The target was a DUF4124 domain-containing protein from Ectothiorhodospiraceae.

Target sequence: MIHLPARWPTQLLAGTLLLTMASGAGAQMYRWVDEDGQVHFSDTPPTDAGRYDREVLDRRGLVVERLERAQTAEEREREQARQAAEAETARREAEQSRADRILLQSFGSERELLHARDDRLAMVDGNINLVRNKLSSLQEQHEEARDRAQRLQAQDRELPENLQRRLSSLERQILRHEEQLVARQQEREALVERFNRDLKRLRQLRQEQEGPAS

Starting minibinder: MKSDAEVIEEILDILIKHDSKVDPDSVESVRRKARNPDDLIDAFILLFDLILEVDNPYAFPGARRVLRRHR

Here is the predicted structure of the unmutated complex.
Amino acid sequence: MIHLPARWPTQLLAGTLLLTMASGAGAQMYRWVDEDGQVHFSDTPPTDAGRYDREVLDRRGLVVERLERAQTAEEREREQARQAAEAETARREAEQSRADRILLQSFGSERELLHARDDRLAMVDGNINLVRNKLSSLQEQHEEARDRAQRLQAQDRELPENLQRRLSSLERQILRHEEQLVARQQEREALVERFNRDLKRLRQLRQEQEGPAS
Amino acid sequence: MKSDAEVIEEILDILIKHDSKVDPDSVESVRRKARNPDDLIDAFILLFDLILEVDNPYAFPGARRVLRRHR
């Protein structure tokens, strides 16, 4: 046992390893540093070097190209999530820009918007009142038909088939118009909210057009 | 003196004249209801719906589609 292996500081040698010329006709070499900090050289493209950043060297040892490592699965997922978030933001901004253009083109002033709101609400309110009037009429007809059915039953008589069909028809119509009334009241609320939101937005956009001197 | 059915037809003619894309099925539904005096309120309900679709205060066809989604 003549020579004990000396522990050379491999950290100092790994960073200074000069290029050795490949003995091939290929003329190119690949250089990379692995996860342990060790420098590798190869005269062929490494099978698994897509995990590391790499340098392509010419015959003189000069770097002629730098190749980035492949993304990990985790890096791909983060990049995809970031791109999805950016796309969603861009979509919302595009939708807002479109809505702003429509608003400015539709109404030349706040007064025009308020006039359009009031006119449209008056028409919607007129329609709601017509549905209420129809519902009231159907309820009255149903009460009359129901009273007739009760009188026949009090006489131990069978209900005529035409009366049974009328009762069923009135009950379906009442239900349908009750549903219409609720839906139209909800539409009215949504319309008020939209016009009031658009009024606020129109004010903001008009201020932006006037600039800082306003 | 005009009947309610005659008033409905005049309004339909105005709507058709001003908007060539008025839904013909909606127009026929109004006319069908208007033929029966017991259905005149329903005819006016349908007519007001059609007026609201045609007389959209927002300028673009895209704005009209957005407003229709809330019906």

None of these binders was made or assayed, so the structures and binding effects alike are predictions.

Following F44L+P57Q+L67V, the predicted complex was far less stable than the starting one, and no reliable pose emerged. Binder P57 had nestled against target F107, A116 and R120, while binder F44 only grazed target L130. A polar glutamine may have suited that partly greasy patch poorly, though the three mutations could not be separated.

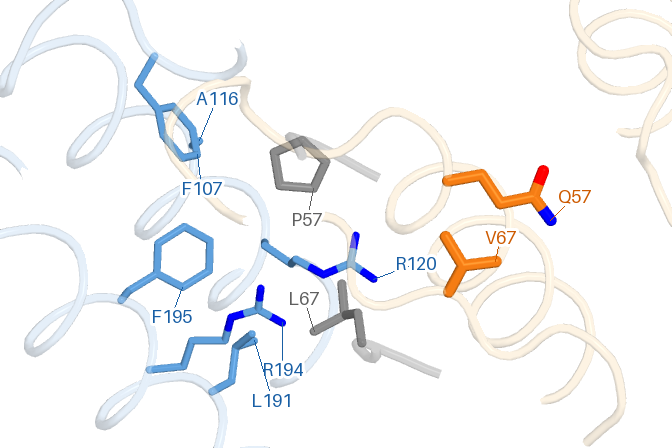
P57Q+L67V overlaid on the earlier pose near target F107, A116 and R120, with old side chains gray, new ones orange and target residues blue. These views use one predicted model apiece and draw its polar contacts as dashes; the description keeps to bonds found in a majority of the models.

With F48W+Y58F+F60D, predicted affinity slipped. Binder W48 kept the phenylalanine's packing and added a hydrogen bond to the backbone of target M123. Removing the hydroxyl at binder position 58, however, cost a hydrogen bond to target D198, and the ring left target I102 and F107. Those losses may have outweighed the gain.

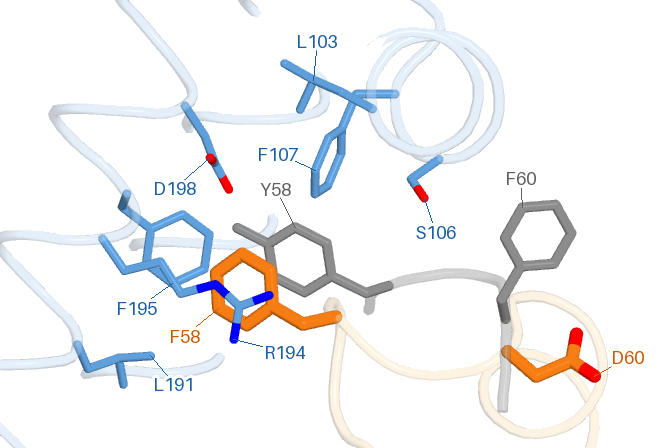
Y58F+F60D with target F107, L191, R194, F195 and D198.

I41R+Y58H+A59Q+A63F came out far worse than the running best in predicted binding, with no dependable pose. Binder I41 had rested on target K134, so arginine there risked charge repulsion. Histidine also offered less surface than binder Y58 to cover target I102, F107 and F195.

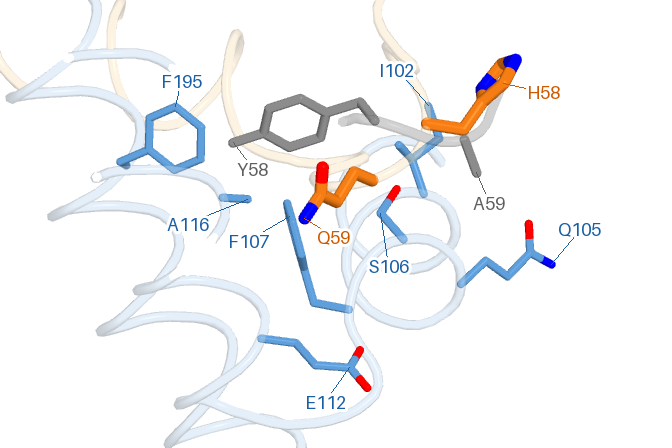
Y58H+A59Q overlaid on the earlier pose near target I102, S106, F107 and F195.

Predicted binding after I41V+Y58L+V66F+L67Q was much weaker than that of the running best, and the binder could not be placed with confidence. Valine shortened the side chain facing target K134, and leucine could not reproduce the hydrogen bond from binder Y58 to target D198. Either might have contributed.

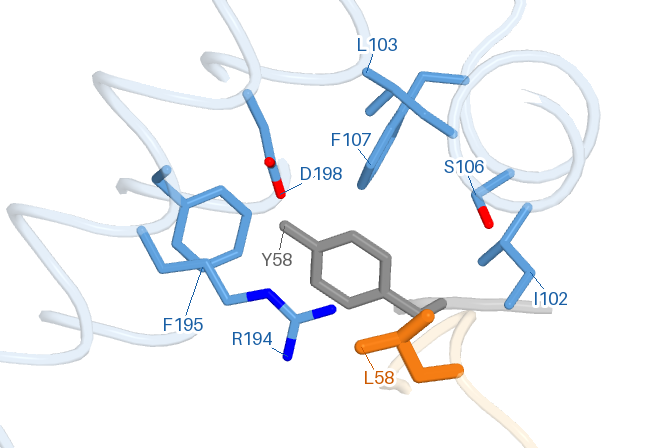
Y58L overlaid on the earlier pose near target I102, F107, F195 and D198.

Once I45A+L52Y+P57M was in the sequence, expected affinity was far lower, and the pose was uncertain. All three positions had been packing against the target. Alanine probably gave up much of binder I45's hydrophobic contact with target L130 and V131, while tyrosine put a bulkier ring where binder L52 had met target R120, M123 and V124.

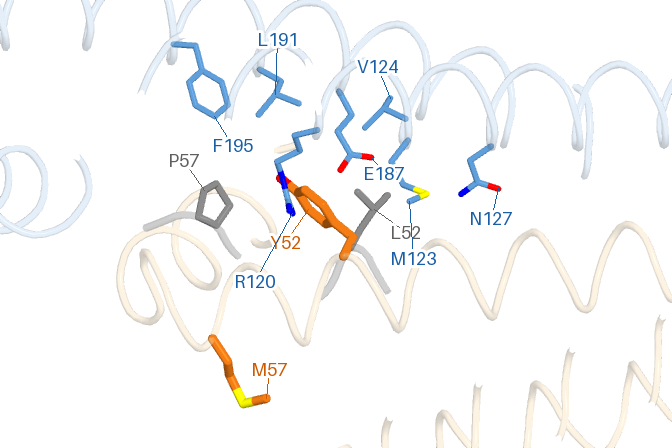
L52Y+P57M overlaid on the earlier pose near target R120, M123, V124 and F195.

Benchmarked against the running best, F48Y+V54T+R64S ranked higher for predicted binding and was carried forward. Binder Y48 lay on the same target residues as before: M123, G126, N127 and L130. The pose shifted, giving binder T54 a backbone hydrogen bond to target R120 and bringing binder F60 onto target D119, R120 and M123.

In exchange, binder D42 lost its hydrogen bond to target H177, and binder L52's packing and D55's backbone bond with target R120 went too. The newly engaged F60 ring plausibly helped, but no single mutation could take the credit.

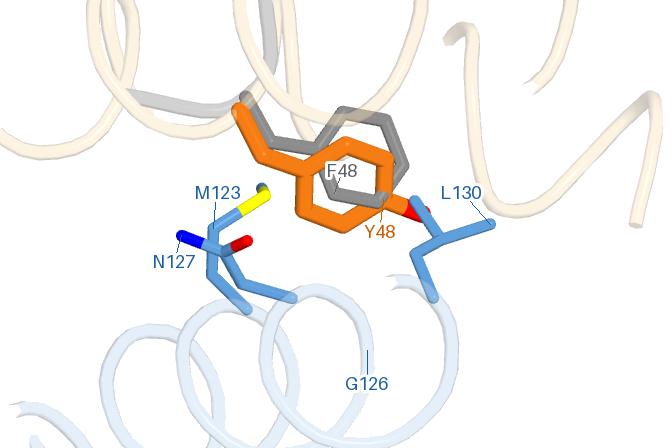
F48Y with target M123, G126, N127 and L130.

Following I41Y+D42E+S64A, the modelled complex was much less stable. Binder Y41 gained packing on target L130 and a hydrogen bond to target H177, but E42 lost the salt bridge that aspartate had made with target K134. The charge was unchanged, so side-chain geometry may have mattered.

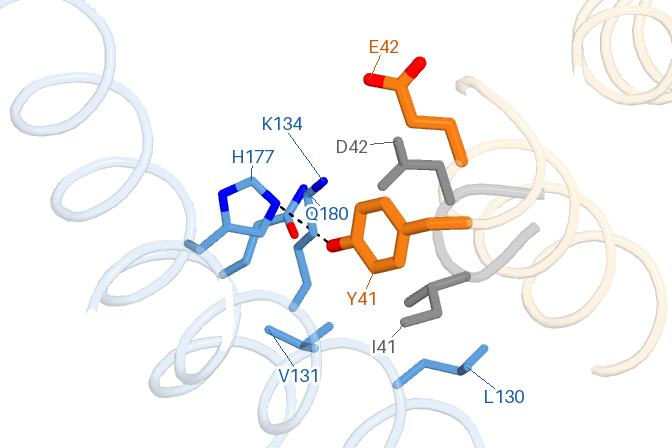
I41Y+D42E with target L130, K134 and H177.

With S3T+L40R+G62I+S64R, predicted affinity was roughly preserved, and the running best stayed. The first three mutations made no lasting target contact. Binder R64 packed on target D119 and M123 and formed a salt bridge with D119, yet the variant gained nothing overall, perhaps because exposed ion pairs compete with water.

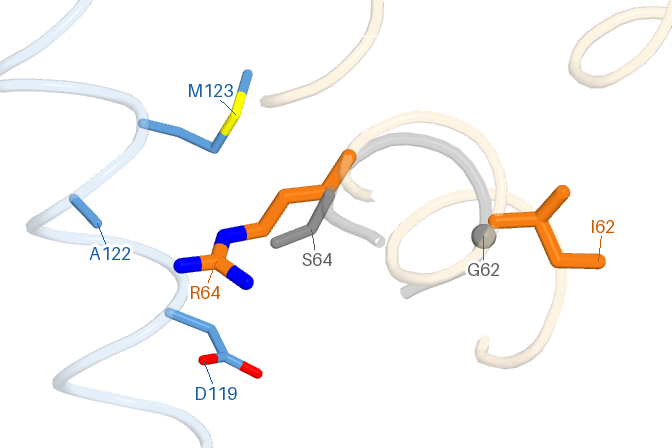
S64R+G62I with target D119, A122 and M123.

F44Y+L52A+F60L+S64D fared far worse than the running best in the predictions, yielding no trustworthy pose. Shrinking binder L52 and F60 probably stripped hydrophobic cover from target M123, which both had touched. Binder D64 may also have brought an unwelcome negative charge toward target D119.

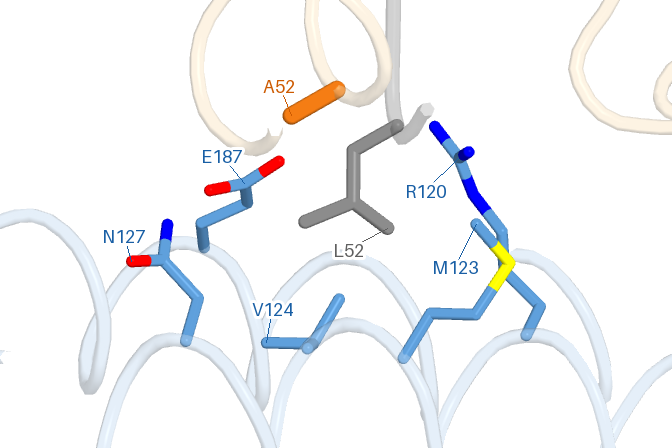
L52A with target R120, M123 and V124.

Computed binding after I41Y+F44A+Y48F+L52F was far below that of the running best. The binder adopted a different pose, with F48 moving to target V124, N127, R184 and E187, and F52 to target V124, E187 and L191. Both positions had left target M123, and the replacement contacts apparently did not compensate.

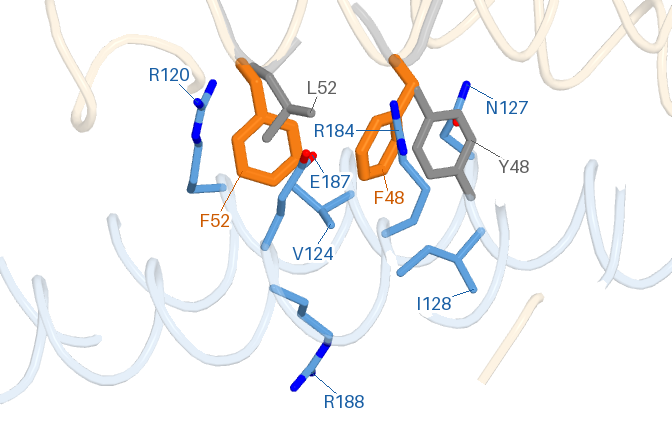
Y48F+L52F near target V124, N127, R184 and E187, with the old binder overlaid on the new pose.

Once E28A+V30I+D49Q+P61D was in place, predicted affinity was higher, and this became the running best. Binder D49 had made a hydrogen bond to target N127 and a salt bridge with target R184, whereas Q49 hydrogen-bonded to both. A neutral amide can donate and accept bonds, and it may have sat more comfortably near acidic target E187.

Binder A28 and I30 stayed off the interface, and D61 landed near the like charge of target D119. Q49 was therefore an appealing explanation, though it was never tried alone.

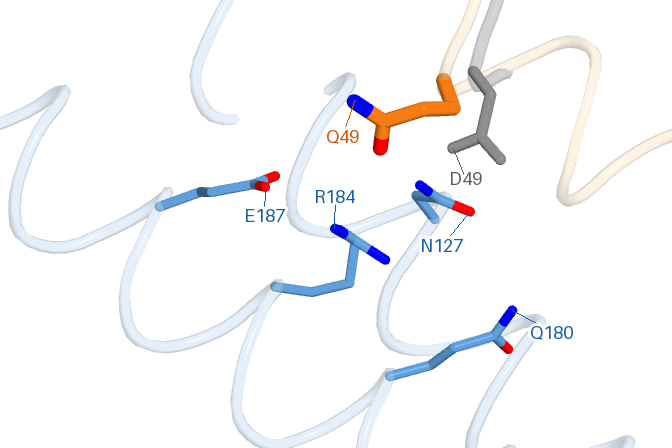
D49Q with target N127, R184 and E187.

Against the running best, I41W+D42W+Y48S ranked far lower for predicted binding. Binder S48 still touched target M123 and hydrogen-bonded to target N127, but it no longer covered target G126 and L130. Binder W42 traded the salt bridge with target K134 for packing on target Q180, and the backbone bonds from binder positions 52 and 54 to target R120 disappeared.

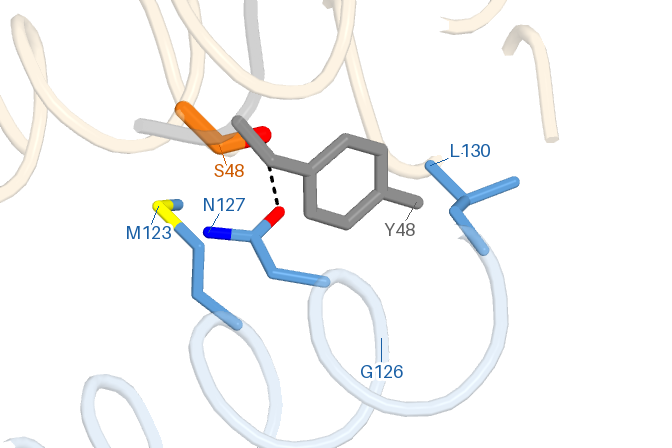
Y48S with target M123, G126, N127 and L130.

Following D42H+F44L+I45T, the predicted complex was far less stable and had no well-defined pose. Histidine removed the negative charge paired with target K134. Threonine put a hydroxyl where binder I45 had lain against target L130, V131 and K134, likely a poor match for that largely nonpolar surface.

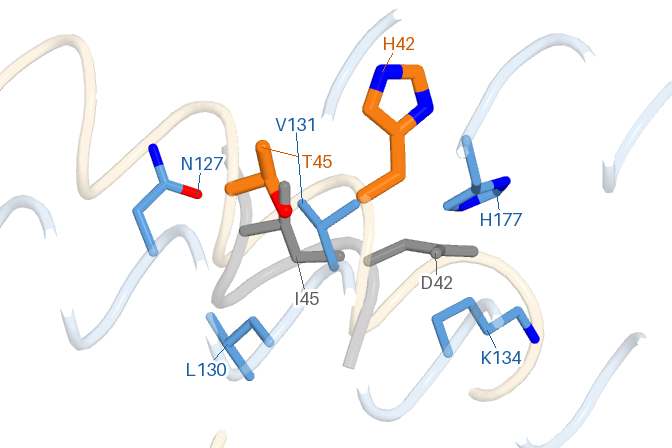
I45T+D42H with target L130, V131 and K134.

With D42K+F44N+Y48F+L52I, expected affinity fell steeply, and no convincing pose was found. Lysine turned the partner of target K134 into a like charge, an obvious suspect. The binder's milder changes at positions 48 and 52 could not be judged in that company.

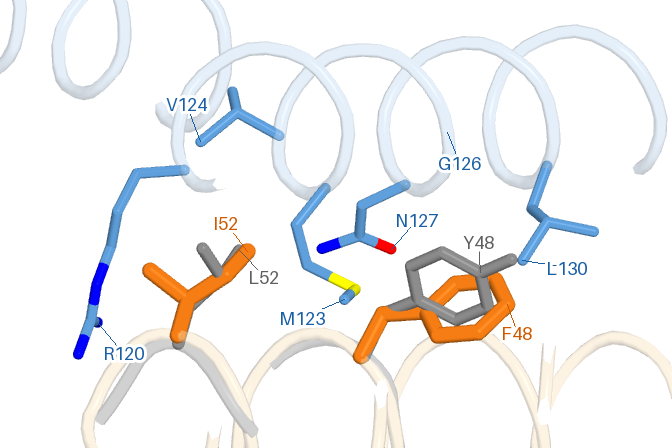
Y48F+L52I overlaid on the earlier pose near target M123, V124, N127 and L130.

D42K+I45Y+L52D+F60D was predicted to bind far worse than the running best. In a different pose, binder Y45 hydrogen-bonded to target R184 and E187, and binder D52 formed a salt bridge with target R194, while K42 and D60 had no steady partners. The new polar contacts seemed a poor trade for the hydrophobic packing on target M123, V124, L130 and V131.

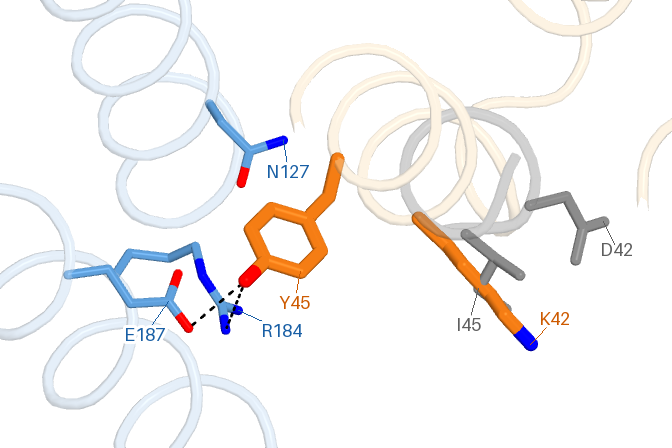
I45Y+D42K near target N127, R184 and E187, with the old binder overlaid on the new pose.

Modelled binding after L52F+F60L+L67E was much poorer than that of the running best, with no reliable placement. Binder L52, F60 and L67 had all leaned on target M123. Enlarging one, shrinking another and charging the third probably spoiled the fit around that methionine.

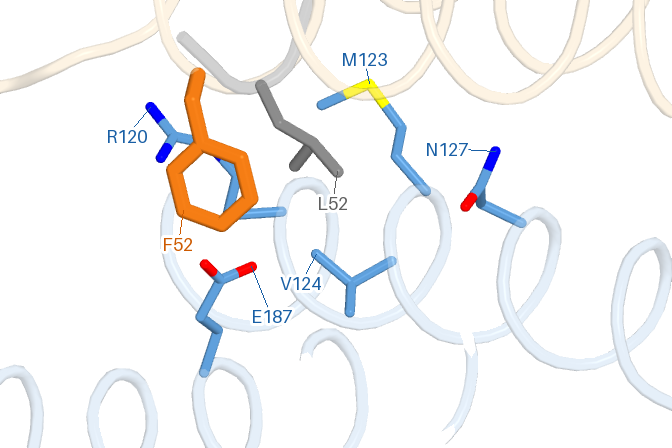
L52F with target R120, M123 and V124.

Once D42S+Q49S+T54D+S64G was introduced, predicted affinity was far lower, and the pose was unresolved. Serine could not replace binder D42's salt bridge with target K134, and it was probably too short to link target N127 and R184 as binder Q49 had. Glycine may also have loosened the binder's fourth helix.

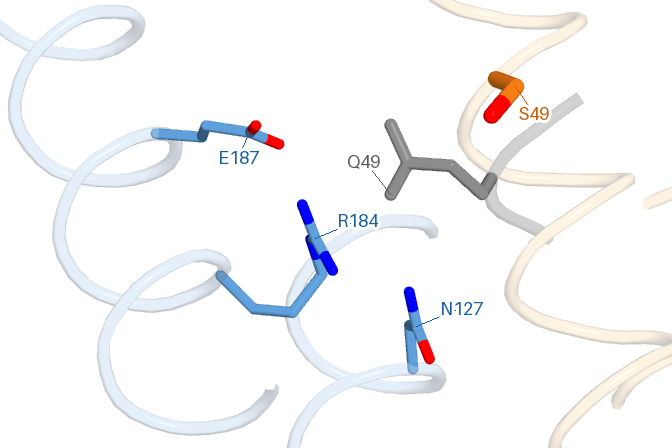
Q49S with target N127, R184 and E187.

Set beside the running best, I41E+I51N+L52Y+T54V ranked far lower for predicted binding. Binder E41 gained a salt bridge with target K134, but binder D42 lost its own, and N51 only brushed target M123 where isoleucine had packed. Binder Y52 added hydrogen bonds to target N127, R184 and E187, and V54 kept the backbone bond to target R120. These contacts did not fully explain so large a drop.

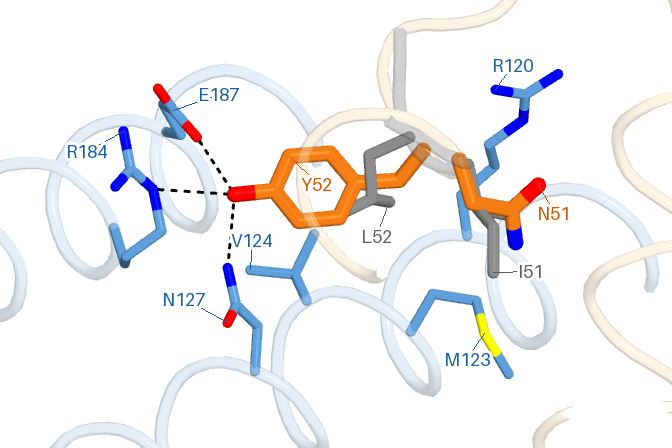
L52Y+I51N with target R120, M123, N127, R184 and E187.

The best design overall combined F48Y+V54T+R64S with E28A+V30I+D49Q+P61D. It was predicted to bind far better than the start, with a confidently modelled interface.

Final sequence: MKSDAEVIEEILDILIKHDSKVDPDSVASIRRKARNPDDLIDAFILLYQLILETDNPYAFDGASRVLRRHR

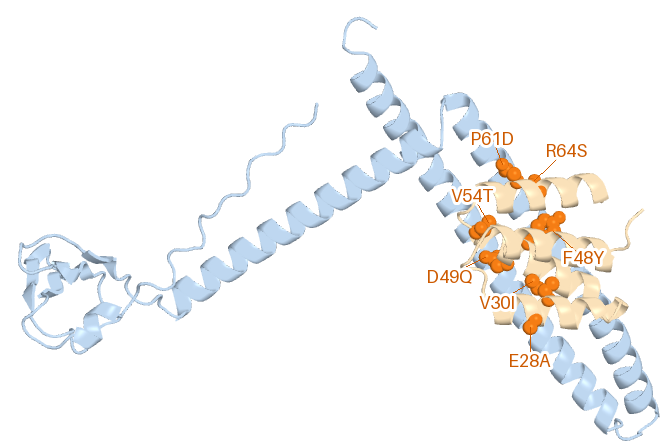
The whole final complex, with the target pale blue, the binder pale orange and side chains that differ from the start as orange spheres.

Because mutations always came in groups, the preferences at individual positions remained inferences. The predictions favored a binder that laid a hydrophobic stripe along the target helix from R120 to K134. On the binder, that meant I41 against target K134, I45 on target L130 and V131, and an aromatic ring at position 48, tyrosine in the best design, across target M123, G126, N127 and L130. Binder I51, L52, F60 and L67 gathered around target M123, with L52 also covering target V124.

The favored polar contacts were an aspartate at binder position 42 for target K134, a glutamine at 49 for target N127 and R184, and backbone hydrogen bonds from 52 and 54 to target R120. Binder position 64 accommodated serine or arginine.

The predictions went against variants that replaced binder D42, resized L52, or put small or charged residues into the hydrophobic stripe. Extra hydrogen bonds and salt bridges did not rescue designs that gave up that packing.